# Reading a nanobody interface with a DUF2300 protein

The target, a DUF2300 domain-containing protein from Betaproteobacteria: MRGICLFILLLTSNQATASTPCQPLPEIQQRLEQLARGWHSTLALETGYAPPARYTVCQLKSGLPFADHPLKRIYIRGLASENDEITLAHEYLHLAFSHHPRGHYEVFIEAMARRLVGVQ

The starting nanobody: QVQLVESGGGLVQPGGSLRLSCAASGSISDLYKYGWYRQAPGKQRELVAHILFFGTTNYADSVKGRFTISRDNAKNTVYLQMNSLKPEDTAVYYCNERRVGGPLSGGGDDGGYNSWGQGTQVTVSS

This is the structural model for those sequences.
Amino acid sequence: MRGICLFILLLTSNQATASTPCQPLPEIQQRLEQLARGWHSTLALETGYAPPARYTVCQLKSGLPFADHPLKRIYIRGLASENDEITLAHEYLHLAFSHHPRGHYEVFIEAMARRLVGVQ
Amino acid sequence: QVQLVESGGGLVQPGGSLRLSCAASGSISDLYKYGWYRQAPGKQRELVAHILFFGTTNYADSVKGRFTISRDNAKNTVYLQMNSLKPEDTAVYYCNERRVGGPLSGGGDDGGYNSWGQGTQVTVSS
């Protein structure tokens, strides 16, 4: 009887992210597409880079920012700070490396996002 | 290569205001990061303010609430509005343009390119 409760809880955890609606942010998306084109020659030096042909930047009302690879979506809370701009690049990089194991390695993705966007 | 030209420096009394301008010449891209730095006599160059790709800003604690960085994309010019100036704001102010280059994961510096202006003197004294 004790194992049945764990299996039920695991089955319900995936539905929250799959049901997140997308409220598109077209001006932010257009600007990110322009920046990503400018980053292309630098990112192409990194093994595993394969930029997404298409994606949507979506407004996230609550929770942590994330990328949804199957739906090609980037969810952000806003762009009020340097950290918010780094986060947007971070989620883009999850998509841009999604076909390689590096795309799941948070240390690699965050380091690249900080070098692309941050003041070093 | 881009050249940066600062202007708007000068002598001003404490409590006064100045507006610095940084105009880029040559090929210009709004894909670059822009900032204002300053160097006072006997000190190292320090960040004053920067503005990023989506217009977010960051300021040194010593200037928050008094200085405002802005960008006019049509003119490819970056401004620093300086209000409530203090004697400790006396320095040479430099505009900086930074771009990313080279491998990001190679373990070295970002390989980036920095362009600096010649600087403009700001003197706050009675």

The site is mostly helical. The nanobody's CDR2 meets a hydrophobic patch around target Leu35, Leu79 and Leu88, beside Glu85. CDR3 lies near target Glu46, Arg115 and Leu116, and CDR1 near Arg31 and Gln34. Numbering is sequential along each chain, with no antibody scheme.

All structures and binding effects here are computed predictions, not experimental findings. Every change is made to the nanobody, on the current lead, meaning the best design so far.

## 1. Phe53Met + Leu104Gln

Does this variant bind less well than the starting design? Yes, far less well, the model predicts. Phe53 in CDR2 rests on target Leu35, Trp39 and Val117, and Leu104 in CDR3 on Thr42, Met112, Arg115 and Leu116. The variant has no reliable placement. Losing the ring, adding polarity, or both could be responsible.

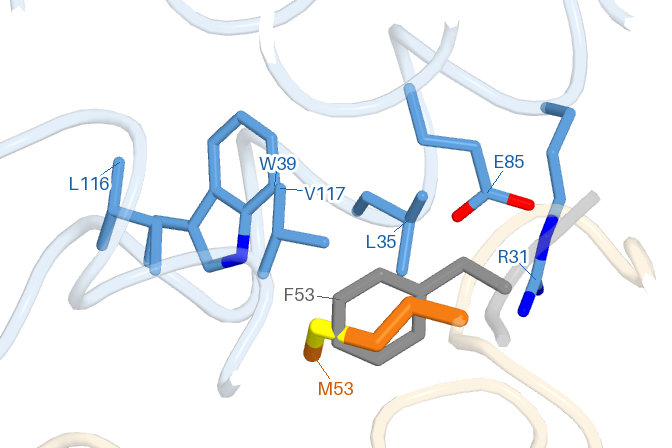
Phe53Met near target Leu35, Trp39 and Val117, with the old side chain gray, the new orange and target residues blue. Only one of the repeated predictions is pictured each time, with dashes for its possible hydrogen bonds; a bond that most other predictions lack is treated as absent in the text.

## 2. Leu104Ile

Does Leu104Ile damage binding? It does; predicted binding suffers. Isoleucine still touches target Thr42, Arg115 and Leu116, but loses Met112 and the backbone hydrogen bonds to Glu46 and Arg115. Branching nearer the backbone may unseat the loop.

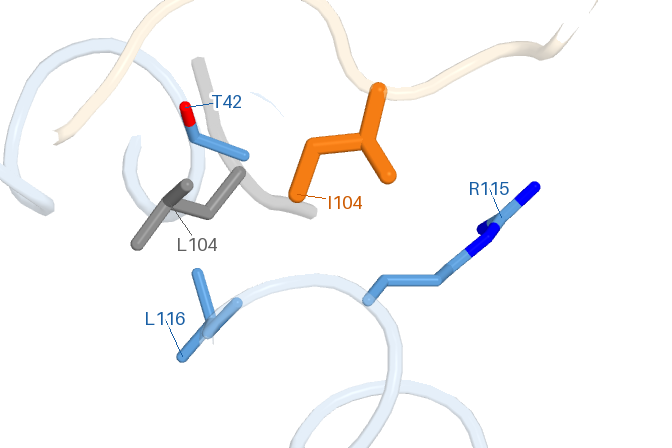
Leu104Ile near target Thr42, Arg115 and Leu116, with the old binder overlaid on the new pose.

## 3. Phe54Gly

How does Phe54Gly change binding? It sharply erodes predicted binding. This CDR2 ring nestles among target Ile28, Leu32, Leu35, Leu79 and Leu88. Glycine presumably leaves that hydrophobic pocket empty, and no dependable pose emerges.

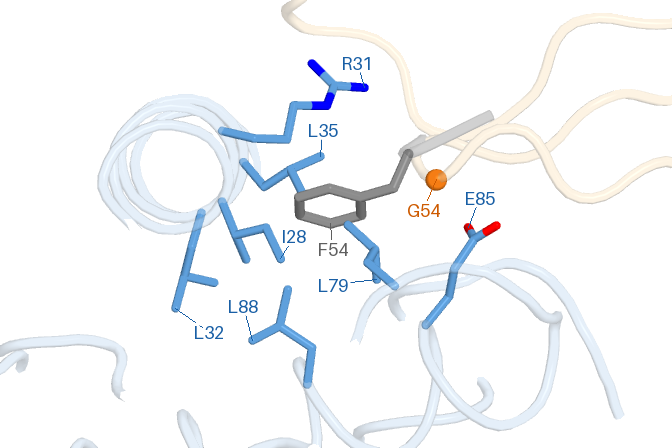
Phe54Gly among target Ile28, Leu32, Leu35, Leu79 and Leu88.

## 4. Leu52Tyr

How does Leu52Tyr stack up against the current lead? Far behind it in predicted binding. Leu52 in CDR2 lies against target Glu82 and Glu85. Tyrosine keeps both, hydrogen-bonds to Glu82 and reaches Val117 and Val119, while nanobody His50 loses Val119. These contacts do not explain so large a drop.

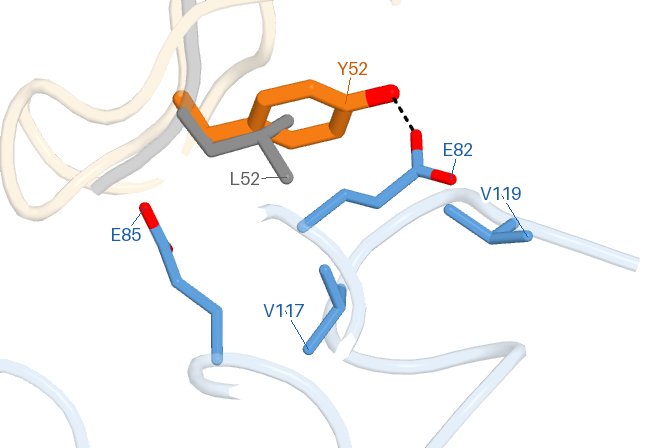
Leu52Tyr beside target Glu82, Glu85, Val117 and Val119.

## 5. Pro103Gly

Does the Pro103Gly variant bind less well? Yes, the prediction is much weaker. Pro103 in CDR3 leans on target Leu45, and with glycine the model finds no convincing pose. The extra flexibility may disorder the loop.

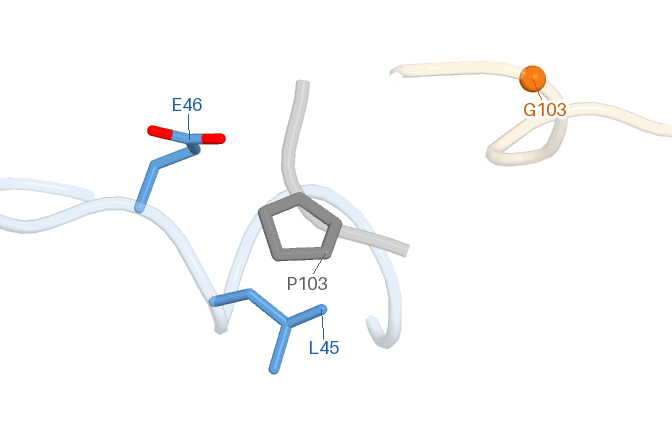
Pro103Gly near target Leu45 and Glu46, overlaid on the earlier pose.

## 6. Phe54Leu + Gly102Arg

Does this pair damage binding? It does; predicted binding suffers badly, and the pose becomes uncertain. Leucine may underfill the Phe54 pocket, or arginine may crowd CDR3 where Gly102 only grazes target Thr42 and Leu45.

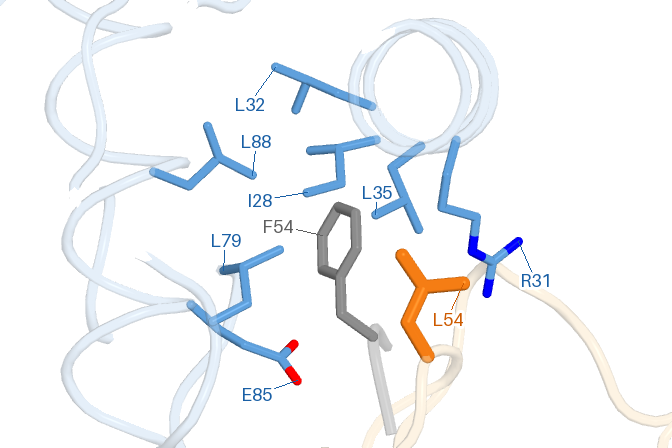
Phe54Leu among target Leu32, Leu35, Leu79 and Leu88, overlaid on the earlier pose.

## 7. Pro103Asn + Ser105Thr

How does this pair change binding? It leaves predicted binding about as is, and the lead stands. Asn103 only brushes target Leu45. Thr105 keeps serine's hydrogen bonds to Glu46, adds one to Arg102 and touches Phe108. Gains and losses may cancel.

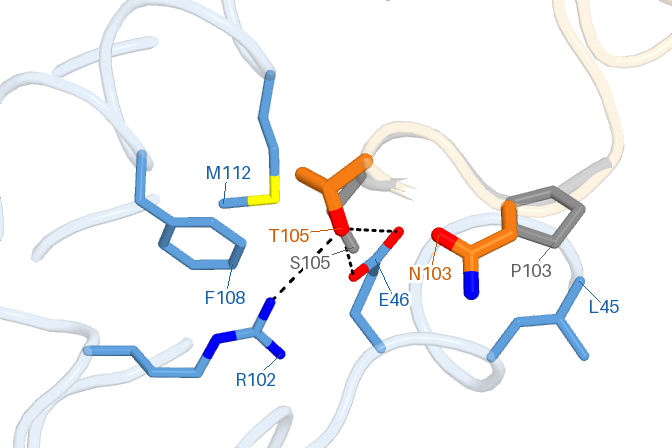
Pro103Asn + Ser105Thr near target Leu45, Glu46, Arg102 and Phe108.

## 8. Thr56Ile

How does Thr56Ile stack up? Far behind the current lead, by prediction. Isoleucine preserves this CDR2 position's packing on target Ala80, Ser81 and Glu85, and its backbone hydrogen bond to Glu85. The side-chain bond to Glu85 disappears with the hydroxyl, probably leaving that carboxylate poorly satisfied.

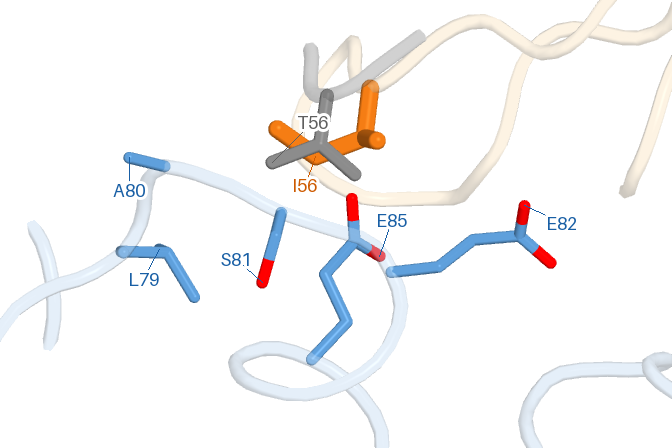
Thr56Ile beside target Ala80, Ser81 and Glu85.

## 9. Phe53His + Phe54Ile

Does this variant bind less well? Yes, far less well in the model, with no trustworthy placement. Histidine brings polarity to the face of target Leu35, and isoleucine offers the neighboring pocket less bulk. Either could weaken CDR2's hold.

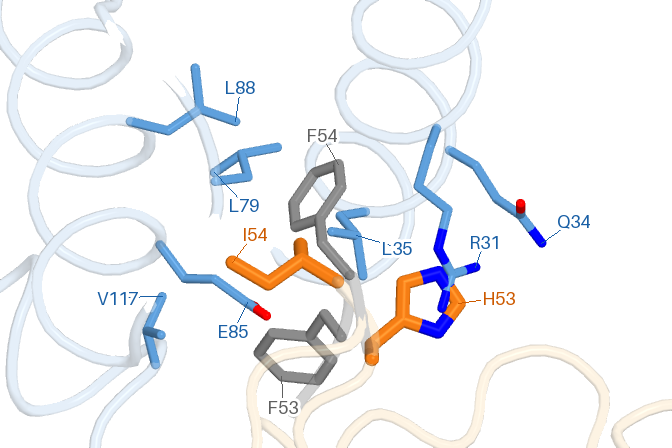
Phe53His + Phe54Ile near target Leu35, Leu79 and Leu88, overlaid on the earlier pose.

## 10. Leu31Ile + Thr56Ser

Does this pair damage binding? It doesn't; predicted binding improves, and this becomes the current lead. Ser56 keeps the hydrogen bonds to target Glu85 and adds bonds to the backbone of Ser81 and Glu82. In CDR1, Ile31 gives up leucine's contacts with target Gln34 and Leu35. Nanobody Tyr32 now meets Leu35 and Trp39, while Phe53 leaves Trp39 and Val117. The richer hydrogen bonding may help, but neither change is tested alone.

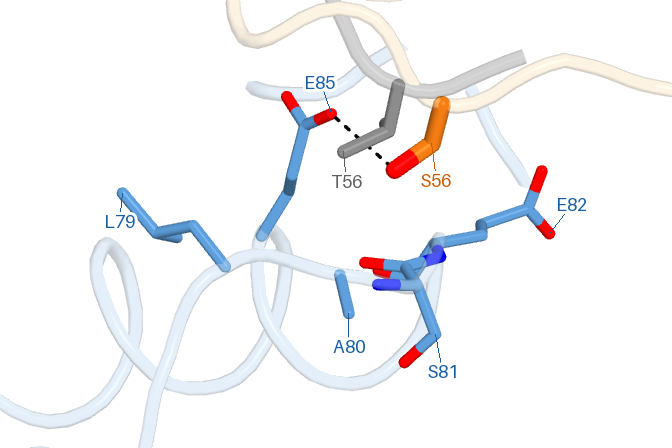
Thr56Ser beside target Ser81, Glu82 and Glu85.

## 11. Phe54Arg + Pro103Asp

How does this pair change binding? It severely erodes predicted binding, leaving no credible pose. Arginine would bring charge into the target's leucine-lined pocket, and aspartate would replace the proline against Leu45, near acidic Glu46. Both are plausible liabilities.

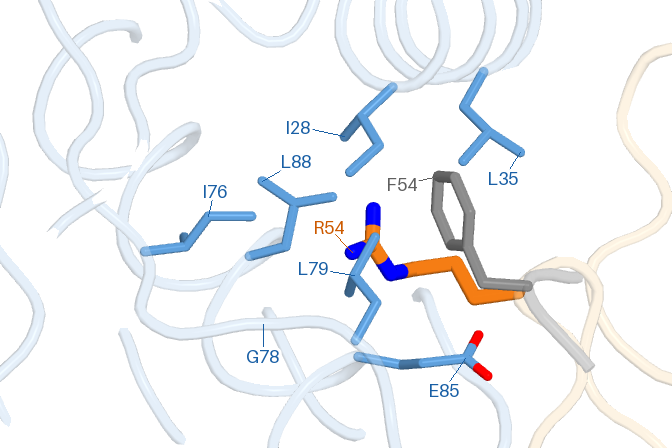
Phe54Arg near target Leu35, Leu79, Glu85 and Leu88, overlaid on the earlier pose.

## 12. Phe53Tyr + Leu104Asn

How does this variant stack up? Behind the current lead in predicted binding. Tyr53 keeps target Leu35 but loses Arg31 and the backbone bond to Glu85. Asn104 only skims Arg115, shedding leucine's packing and backbone bonds, and nanobody Ser105 lets go of Glu46. Both loops loosen, so the cause may be shared.

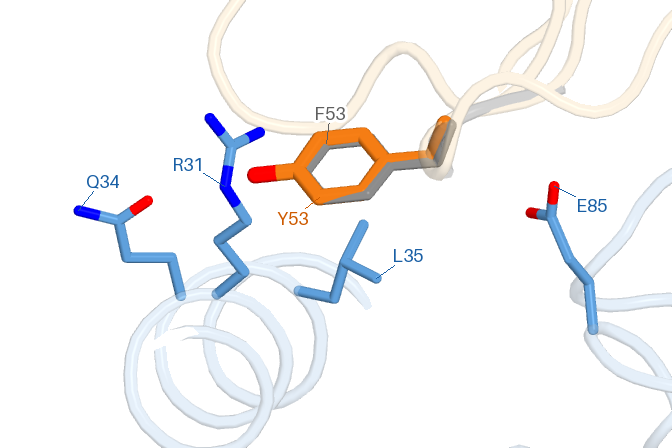
Phe53Tyr near target Arg31, Gln34, Leu35 and Glu85.

## 13. Phe53His + Phe54Tyr

Does this variant bind less well? Yes, it is predicted to be far weaker, and its placement is unresolved. Both positions stay aromatic, but histidine's nitrogens or tyrosine's hydroxyl may sit poorly against the target's leucines.

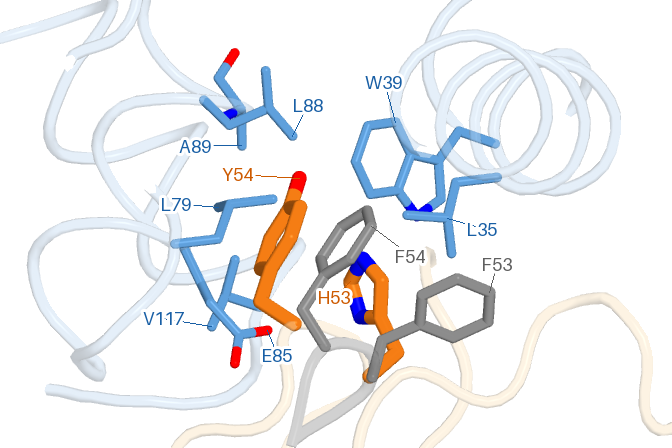
Phe53His + Phe54Tyr near target Leu35, Trp39, Leu79 and Leu88, overlaid on the earlier pose.

## 14. Leu52Arg

Does Leu52Arg damage binding? It does; modelled binding falls steeply. In the current lead, Leu52 touches target Glu82, Glu85 and Val117. Despite the nearby acids, arginine yields no settled pose. Like tyrosine, it may be too large and polar for this spot.

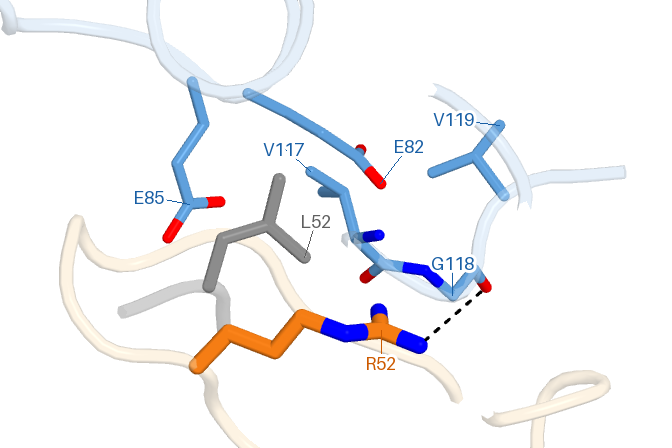
Leu52Arg beside target Glu82, Glu85 and Val117.

## 15. Leu52Arg + Leu104Tyr

How does this pair change binding? It greatly erodes predicted binding, again without a reliable pose. Tyrosine adds bulk where leucine fits against target Thr42 and Leu116, but Leu52Arg is already so costly that tyrosine's own effect cannot be read.

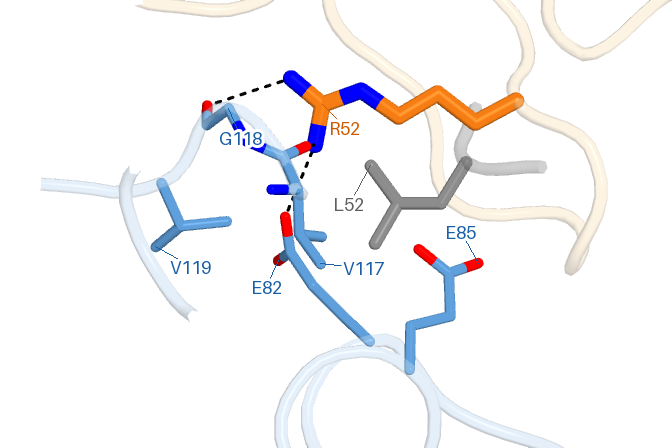
Leu52Arg near target Glu82, Glu85, Val117 and Val119.

## 16. Tyr32Asn

How does Tyr32Asn stack up? Ahead of the current lead in predicted binding, so it is kept. Tyr32 in CDR1 lies against target Leu35, Trp39, Glu85 and Val117 and hydrogen-bonds to Glu85. Asparagine trades all this for a hydrogen bond to the backbone of Leu116. Nanobody Leu52 gains Val119, Phe54 exchanges target Leu35 for Leu32, and Leu104 loses Met112. The smaller side chain may let the loops settle more comfortably.

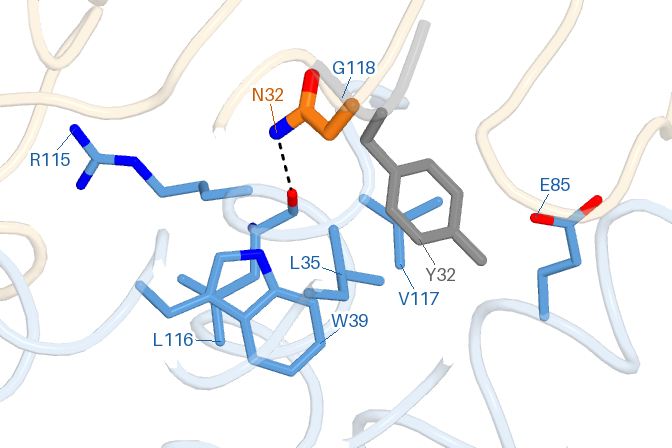
Tyr32Asn near target Leu35, Trp39, Glu85, Leu116 and Val117.

## What this target wants

The best design overall carries Leu31Ile + Tyr32Asn + Thr56Ser: QVQLVESGGGLVQPGGSLRLSCAASGSISDINKYGWYRQAPGKQRELVAHILFFGSTNYADSVKGRFTISRDNAKNTVYLQMNSLKPEDTAVYYCNERRVGGPLSGGGDDGGYNSWGQGTQVTVSS

It is predicted to bind far better than the start, though confidence in its interface is only moderate.

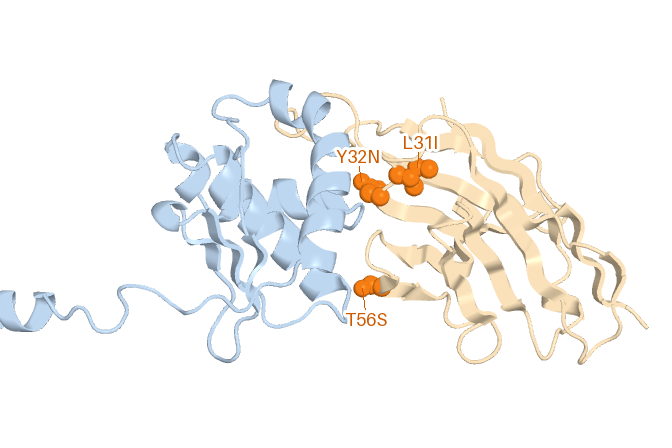
The final complex, with the target pale blue, the nanobody pale orange and changed side chains as orange spheres.

In CDR2, the predictions favor Phe54 in the target's hydrophobic pocket, Leu52 beside Glu82 and Glu85, and a small hydroxyl side chain at 56 to hydrogen-bond with Glu85. Phe53 against target Leu35 also looks worth keeping, although it is never changed alone.

In CDR3, they favor Leu104 against target Thr42, Arg115 and Leu116, with its backbone bonds intact, and serine or threonine at 105 facing Glu46. Pro103 can give way to asparagine, at least alongside Thr105. In CDR1, they favor a compact asparagine at 32 that reaches the target's backbone.

The predictions argue against glycine at 54 or 103, large polar residues at 52, and isoleucine at 56 or 104. Extra contacts alone are a poor guide: tyrosine touches more of the target at both 32 and 52, yet a smaller residue is predicted to do better at each.